Biochemist: How does a small helical protein hold on to a surface of beta strands and loops, where exposed backbone and charged side chains, well satisfied by water, lie among a few greasy ones? The target is a hotdog fold thioesterase from an unclassified Actinomyces.

The target sequence is: MSQALPPGSAGGPCRPVPSGPGAERWEDRERATLMETLGMRVVRRDAHHTVVTMPVDRALQVVGILHGGASAALIETAASVAAREAAPEGLVPVGAELQVSHLRPVSQGTVRAVTQPLHVGRRTTVYEVRVTDVSEHLVARGTLRSLYVPHP

The starting binder, 66 residues long, is: HFPSPMSEEDKIAIIREYGRERGYTPAEIEQLIRAAREDDGDWEEVIRRNPSLREFYEEVLRERQQ

Folding the sequences together gives this model.
Amino acid sequence: MSQALPPGSAGGPCRPVPSGPGAERWEDRERATLMETLGMRVVRRDAHHTVVTMPVDRALQVVGILHGGASAALIETAASVAAREAAPEGLVPVGAELQVSHLRPVSQGTVRAVTQPLHVGRRTTVYEVRVTDVSEHLVARGTLRSLYVPHP
Amino acid sequence: HFPSPMSEEDKIAIIREYGRERGYTPAEIEQLIRAAREDDGDWEEVIRRNPSLREFYEEVLRERQQ
Repeated sequence: MSQALPPGSAGGPCRPVPSGPGAERWEDRERATLMETLGMRVVRRDAHHTVVTMPVDRALQVVGILHGGASAALIETAASVAAREAAPEGLVPVGAELQVSHLRPVSQGTVRAVTQPLHVGRRTTVYEVRVTDVSEHLVARGTLRSLYVPHP
Repeated sequence: HFPSPMSEEDKIAIIREYGRERGYTPAEIEQLIRAAREDDGDWEEVIRRNPSLREFYEEVLRERQQ
């Protein structure tokens, strides 16, 4: 996080201030992310137990049920959050393989993704993610294999 | 302390049995095998960080000593 952002000086004589960021702001990039677009919310962030929710009504396919691609995005997100919590120092996870089974349609409400670690190593993770509707019916299930790479 | 060196073949066999027990698809089992190969040489750490696999391995070992 930047420490040198501007003091709250205004209206007086101009002061030399450090220039703002030289590149596009991270926050602007994050507001354009798929998580924001689909309304995902991280409810619990933990390497052993991560929970992410997503509203259905922003992610419908043309016949009025939750788009399978949105379920896949939710699974990848939840698994990636959990993998980041388990990451060795200096490393971040990048997804390598996503497997998804779509098991039940859902047309309204919120879906909830919960992670289960299947393999958590120094170089790789595999997380299972189960996605349920508000009645706890299993809507989708998947696994993500991630690789730990150096943080840019 | 975990058992002395586990061969890659033994590790893969345990993963396949674990996956079948848990109802994972063949593709998911292959993901687990690839992950185990990438972490080769860190087997004790892998088991320590994966409680379900550790419990399954310990159960198999206990059954074989009966």

Structural biologist: All structures and binding outcomes here are computed, with no experimental test behind them. Each variant is built on the working design, the best so far, and judged against it.

Biochemist: Take D to A at position 39 with N to Y at position 50. In the binder's second helix, D39 hydrogen-bonds to target H119, T124 and the backbone of R122 and R123. The binder's loop residue N50 touches target H119 and bonds to the V120 backbone. How does this variant stack up?

Structural biologist: Far behind in predicted binding, with no reliable placement on the target. Alanine cannot replace a carboxylate that gathers several hydrogen bonds, though either edit could be responsible.

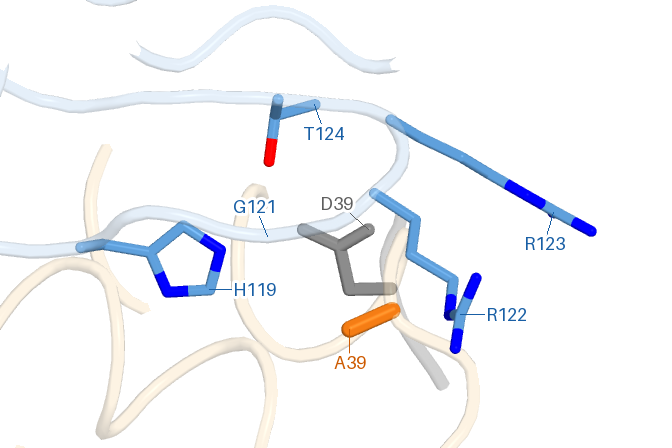
D to A at position 39, overlaid on the earlier pose near target H119 and G121 to T124, with the old side chain gray, the new one orange and target residues blue. Each close-up shows one of several predicted models, with close polar atoms joined by dashes; a bond that most other predictions lack is treated as absent in the text.

Biochemist: Claim: D to W at position 39 alone, replacing that same network, makes a better binder. Agree or disagree?

Structural biologist: Disagree; it is predicted to bind far worse, and no convincing complex emerges. The target loop apparently needs a small hydrogen-bond acceptor, which a bulky indole cannot imitate.

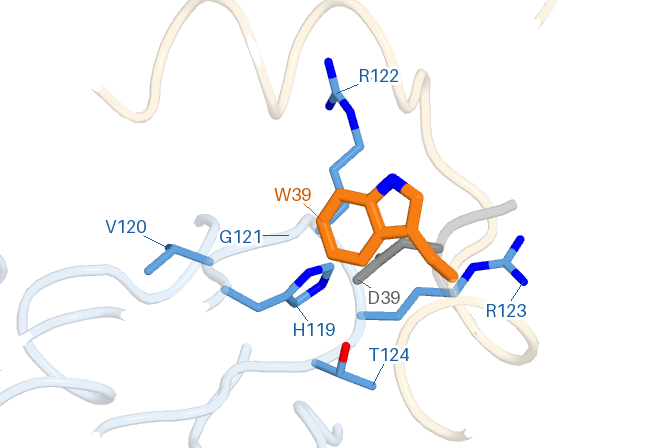
D to W at position 39, overlaid on the earlier pose beside target H119 to T124.

Biochemist: Binder A35, a turn earlier, rests on target H119, and its backbone bonds to T124. Would A to K at position 35 be an upgrade?

Structural biologist: No, a large predicted downgrade, leaving the binding mode uncertain. The helix probably lies too close for lysine, which also brings positive charge near target R145.

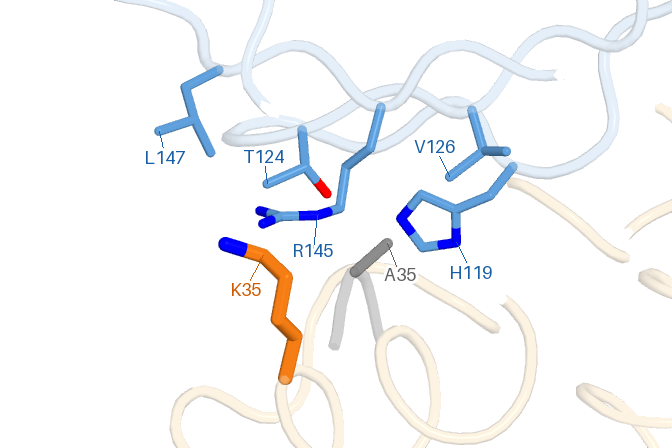
A to K at position 35, overlaid on the earlier pose near target H119, T124 and R145.

Biochemist: Consider Y to V at position 18 with A to D at position 27. Y18, in the binder's first helix, has no lasting target contact, while A27 sits against target Q99. Is this variant likely to be stickier?

Structural biologist: No, it is expected to be less sticky. Binder D27 makes a backbone hydrogen bond with target Q99 and V18 stays clear, but binder V46 and N50 lose their packing on target H119. The new bond may not repay the lost packing, though I cannot separate the edits.

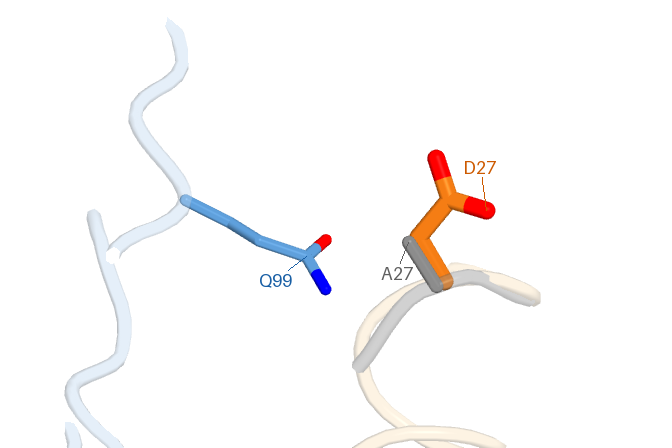
A to D at position 27, beside target Q99.

Biochemist: Binder E28 forms a salt bridge with target R141 and touches T143. Binder R49 bonds to the target's A86 backbone and leans on V120. With E to Y at position 28 and R to Y at position 49, is binding kept, gained or lost?

Structural biologist: The prediction is a heavy loss, without a trustworthy docked structure. Giving up the salt bridge is one plausible cause, but two charges disappear together.

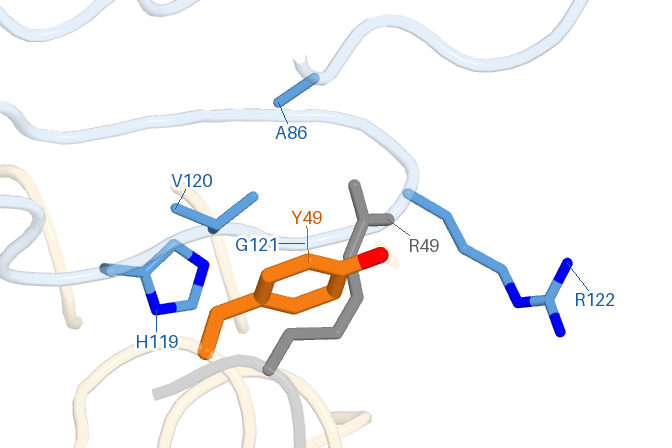
R to Y at position 49, overlaid on the earlier pose near target A86 and V120.

Biochemist: E45, in the binder's third helix, only grazes target R122. Is E to L at position 45 favourable?

Structural biologist: Yes, strongly so in the prediction, and this becomes the working design. L45 has no persistent target contact. Elsewhere, binder Y24 gains packing and a hydrogen bond with target E128, and binder Q31 bonds to the target's T143 backbone, while binder A35, R49 and N50 lose contacts. Leucine may steady the helix and shift its seating, but the contacts do not clearly explain the gain.

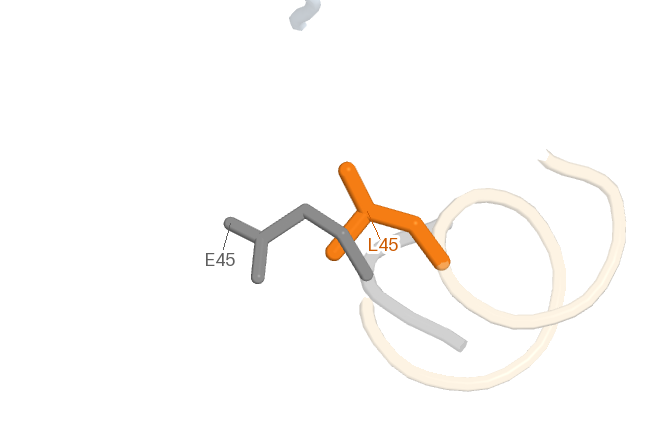
E to L at position 45, with the old binder laid onto the new pose and no target residue near enough to draw.

Biochemist: Next is Y to V at position 24 with R to Y at position 34. The binder's loop residue Y24 touches target L118 and bonds to E128. Binder R34 pairs with target E97, despite lying against the like-charged R145. How does this compare with the working design?

Structural biologist: Far behind, as modelled. Binder V24 keeps only target L118, and Y34 only target R145. Binder Q31 also trades its bonds to target E97 and T143 for one to R145. Relieving the repulsion seems poor compensation for the polar contacts lost.

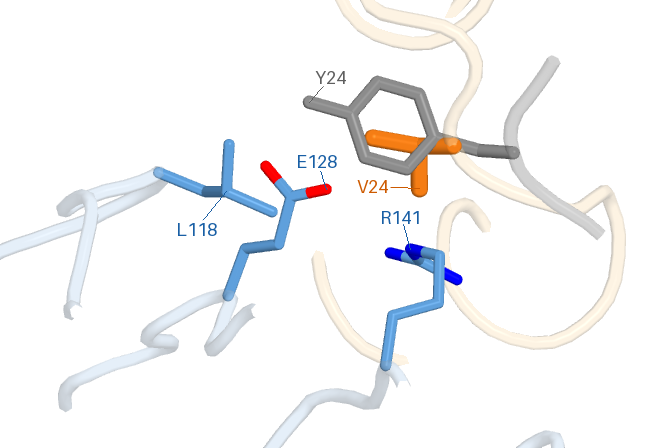
Y to V at position 24, near target L118, E128 and R141.

Biochemist: Binder V46 now just brushes target H119, and binder R49 has no regular partner. Claim: V to F at position 46 with R to W at position 49 binds better.

Structural biologist: Disagree; predicted binding is about equal, so neither edit is kept. Binder F46 packs against target H119, and W49 spreads over target A47, H48, P117 and V120. Binder L32, however, loses target H119. Gains and costs may cancel.

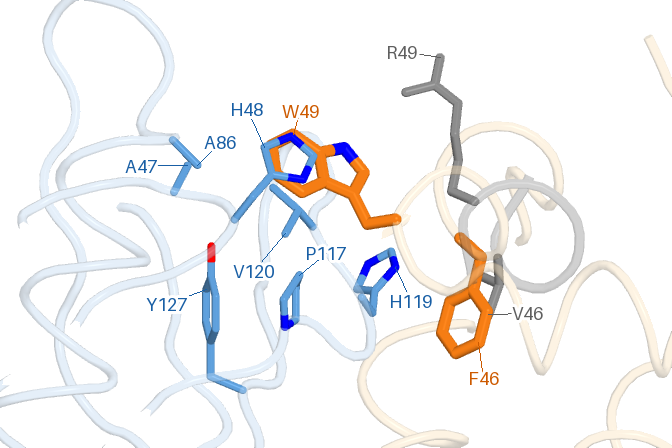
R to W at position 49 and V to F at position 46, near target A47, H48, P117, H119 and V120.

Biochemist: Suppose Q to S at position 31 accompanies V to F at position 46, beside target H119. Binder Q31 bonds to target E97 and T143 and packs on R145. An upgrade?

Structural biologist: No, a predicted downgrade. Binder S31 bonds to target E97 and R145, while F46 again takes up target H119 and binder L32 lets go of it. Either the shorter reach of serine or the bulk of the ring could be at fault.

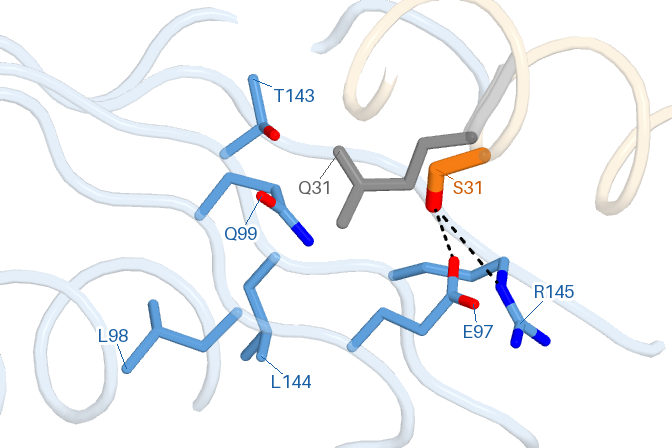
Q to S at position 31, near target E97, T143 and R145.

Biochemist: Is V to F at position 46 likely to be stickier alongside F to H at position 56? Binder V46 skims target H119, and F56, in the fourth helix, makes no sustained target contact.

Structural biologist: No, much less sticky by prediction. Binder H56 stays off the target, and F46 once more meets target H119 as binder L32 loses it. Histidine might weaken the binder's own packing, but that is not isolated.

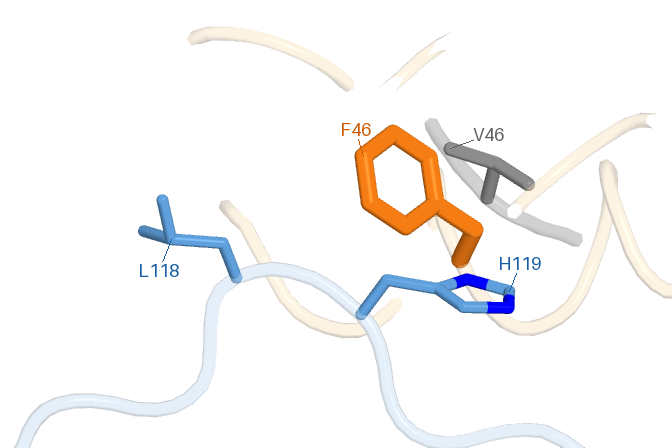
V to F at position 46, near target L118 and H119.

Biochemist: Binder E38 touches target T124 and forms a salt bridge with R145. What happens to binding with E to F at position 38 and V to M at position 46, at the edge of target H119?

Structural biologist: It is expected to fall sharply, and no dependable arrangement appears. Removing an acid from this arginine-rich patch may hurt, as may a longer side chain at binder position 46.

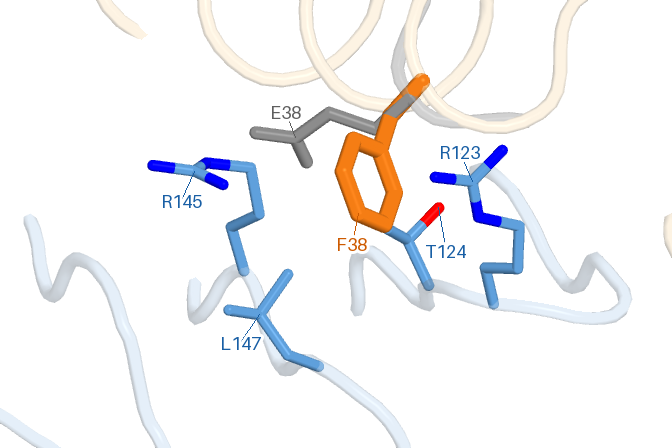
E to F at position 38, near target R123, T124, R145 and L147.

Biochemist: Is E to I at position 28 favourable by itself? Binder E28 lies against target Q99 and T143 and pairs with R141.

Structural biologist: No, it is predicted to be very unfavourable. Binder I28 retains only target T143, and binder Y24 loses target E128. The salt bridge probably helps align this end of the helix.

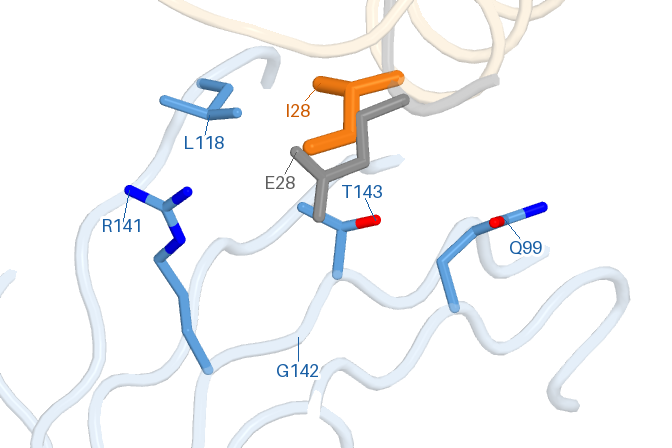
E to I at position 28, near target Q99, R141 and T143.

Biochemist: How does V to F at position 46 stack up alone, replacing that faint contact with target H119?

Structural biologist: Far behind in the modelling. Binder F46 packs on target H119, but binder L32 and D39 both stop doing so. The ring seems to crowd out more useful contacts. In hindsight, W49 and S31 may each have offset some of its cost.

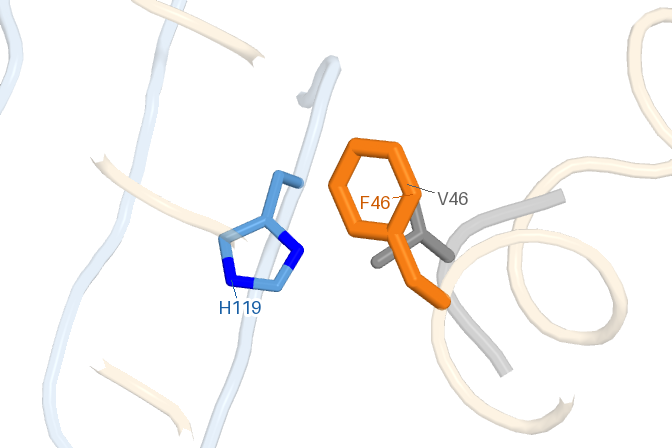
V to F at position 46, beside target H119.

Biochemist: Claim: E to L at position 28, in place of the acid facing target R141, binds better.

Structural biologist: Disagree; it is predicted to bind worse, though less severely than isoleucine. Binder L28 reaches target L118 and T143, but the salt bridge goes, as does the link from binder Y24 to target E128. Extra packing and leucine's better fit to a helix may soften the loss without replacing the charge.

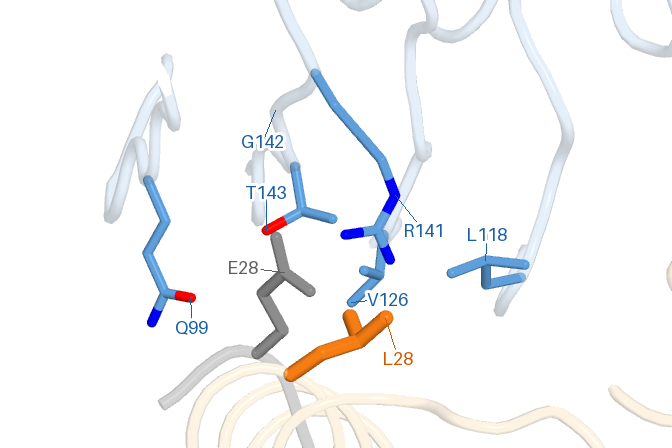
E to L at position 28, near target L118, R141 and T143.

Biochemist: Suppose we pair Y to W at position 18 with R to W at position 49. Neither old residue holds the target consistently. Would that be an upgrade?

Structural biologist: Yes, a predicted upgrade, and both edits join the working design. Binder W49 covers target A47, H48, P117 and V120, binder N50 settles on target L118, and W18 just grazes that leucine. The broad ring at position 49 looks the likelier contributor, although it is never tested alone.

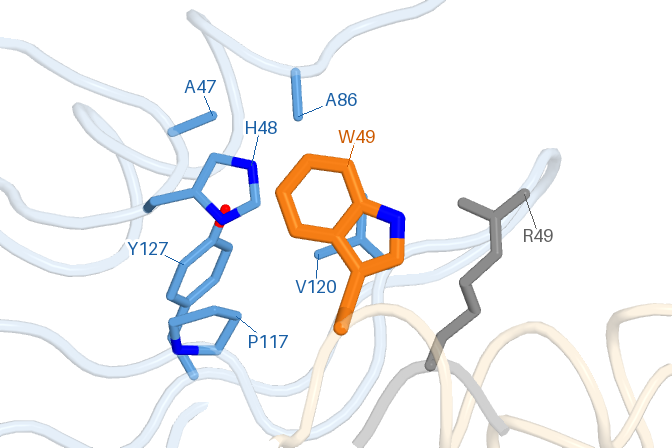
R to W at position 49, near target A47, H48, P117 and V120.

Biochemist: Now W to R at position 49, on that patch, with N to Y at position 50, which touches target L118. Stickier?

Structural biologist: No, far less sticky as computed. Binder R49 keeps only target P117. Binder Y50 packs on target Q116 and L118 and bonds to the P117 backbone, but binder D42 loses its salt bridge to target R122. This fits a useful role for tryptophan, though tyrosine may do harm of its own.

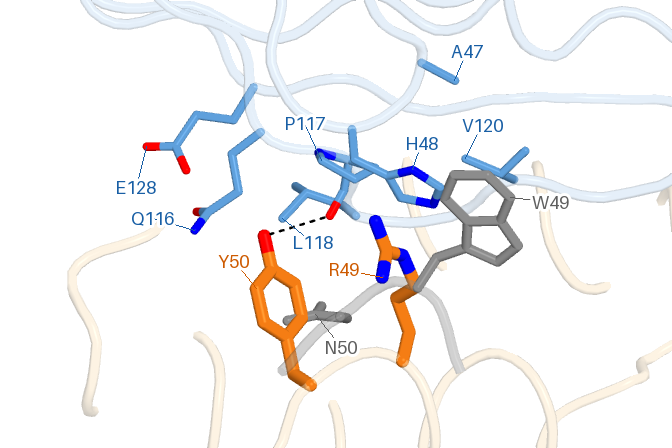
W to R at position 49 and N to Y at position 50, near target A47, H48, Q116, P117, L118 and V120.

Biochemist: Binder D39 still bonds to target H119, T124 and the loop backbone. Does D to Y at position 39 keep, gain or lose binding?

Structural biologist: It is predicted to lose a great deal, with no credible placement. As with tryptophan, the ring is probably too large, and a hydroxyl cannot stand in for both carboxylate oxygens.

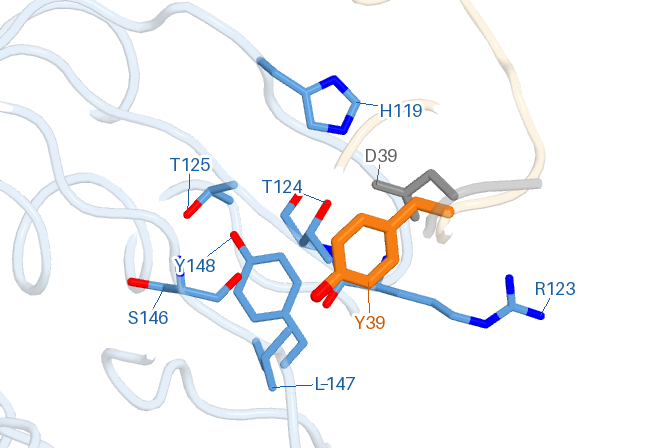
D to Y at position 39, overlaid on the earlier pose near target H119, R123 and T124.

Biochemist: Is Q to S at position 31 with L to H at position 32 favourable? Binder Q31 touches target E97, T143 and R145, and binder L32 rests on target L118, H119 and V126.

Structural biologist: Yes, the prediction is favourable, and both are kept. Binder S31 bonds to target E97, and H32 packs on target L118. Nearby, binder A27 meets target Q99, binder E28 bonds to target T143, and binder A35 regains target H119. Serine may let the helix settle closer, but the credit belongs to the pair.

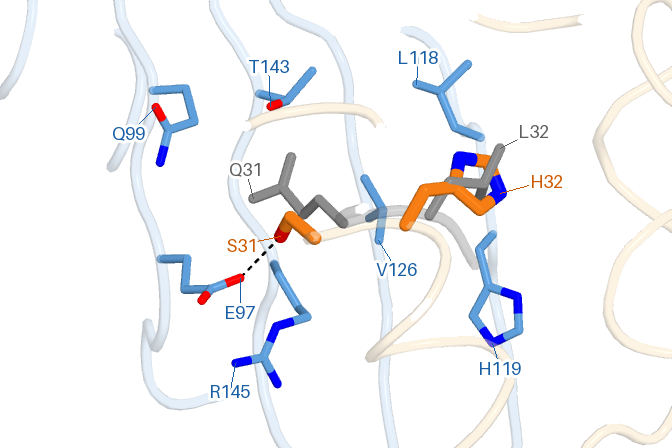
Q to S at position 31 and L to H at position 32, near target E97, L118, H119, V126 and T143.

Biochemist: Which design comes out best?

Structural biologist: That last variant, which has a confidently modelled interface and is predicted to bind far better than the start. It carries W18, S31, H32, L45 and W49, and its L45 now lies against target G121 and R122.

Its sequence is: HFPSPMSEEDKIAIIREWGRERGYTPAEIESHIRAAREDDGDWELVIRWNPSLREFYEEVLRERQQ

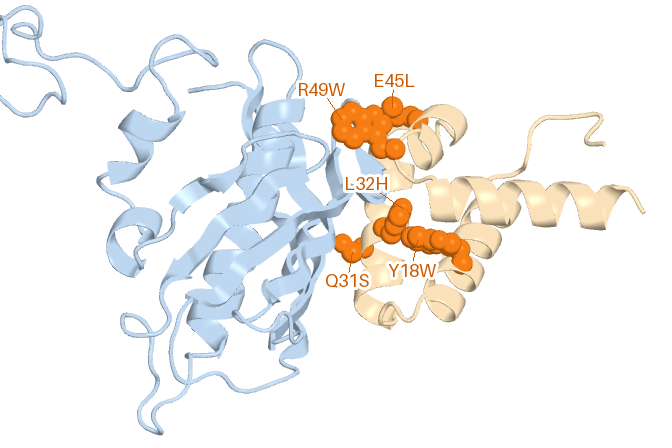
The whole final complex, with the target pale blue, the binder pale orange and side chains that differ from the start as orange spheres.

Biochemist: So what does this target want from a binder?

Structural biologist: The predictions favour a closely seated helix held by acids: binder D39 in the target loop from H119 to T124, and binder E28 against target R141. Between them they favour a small residue at position 35, and serine at 31 together with histidine at 32. At the edges, they favour leucine at 45 and, with less certainty, a broad aromatic at 49 over target P117 and V120. Binder Y24, R34 and E38 look worth keeping, although each is changed only in a pair. Avoid rings at 39, lysine at 35, hydrophobic replacements at 28, and phenylalanine at 46, where the added contact appears to displace better ones.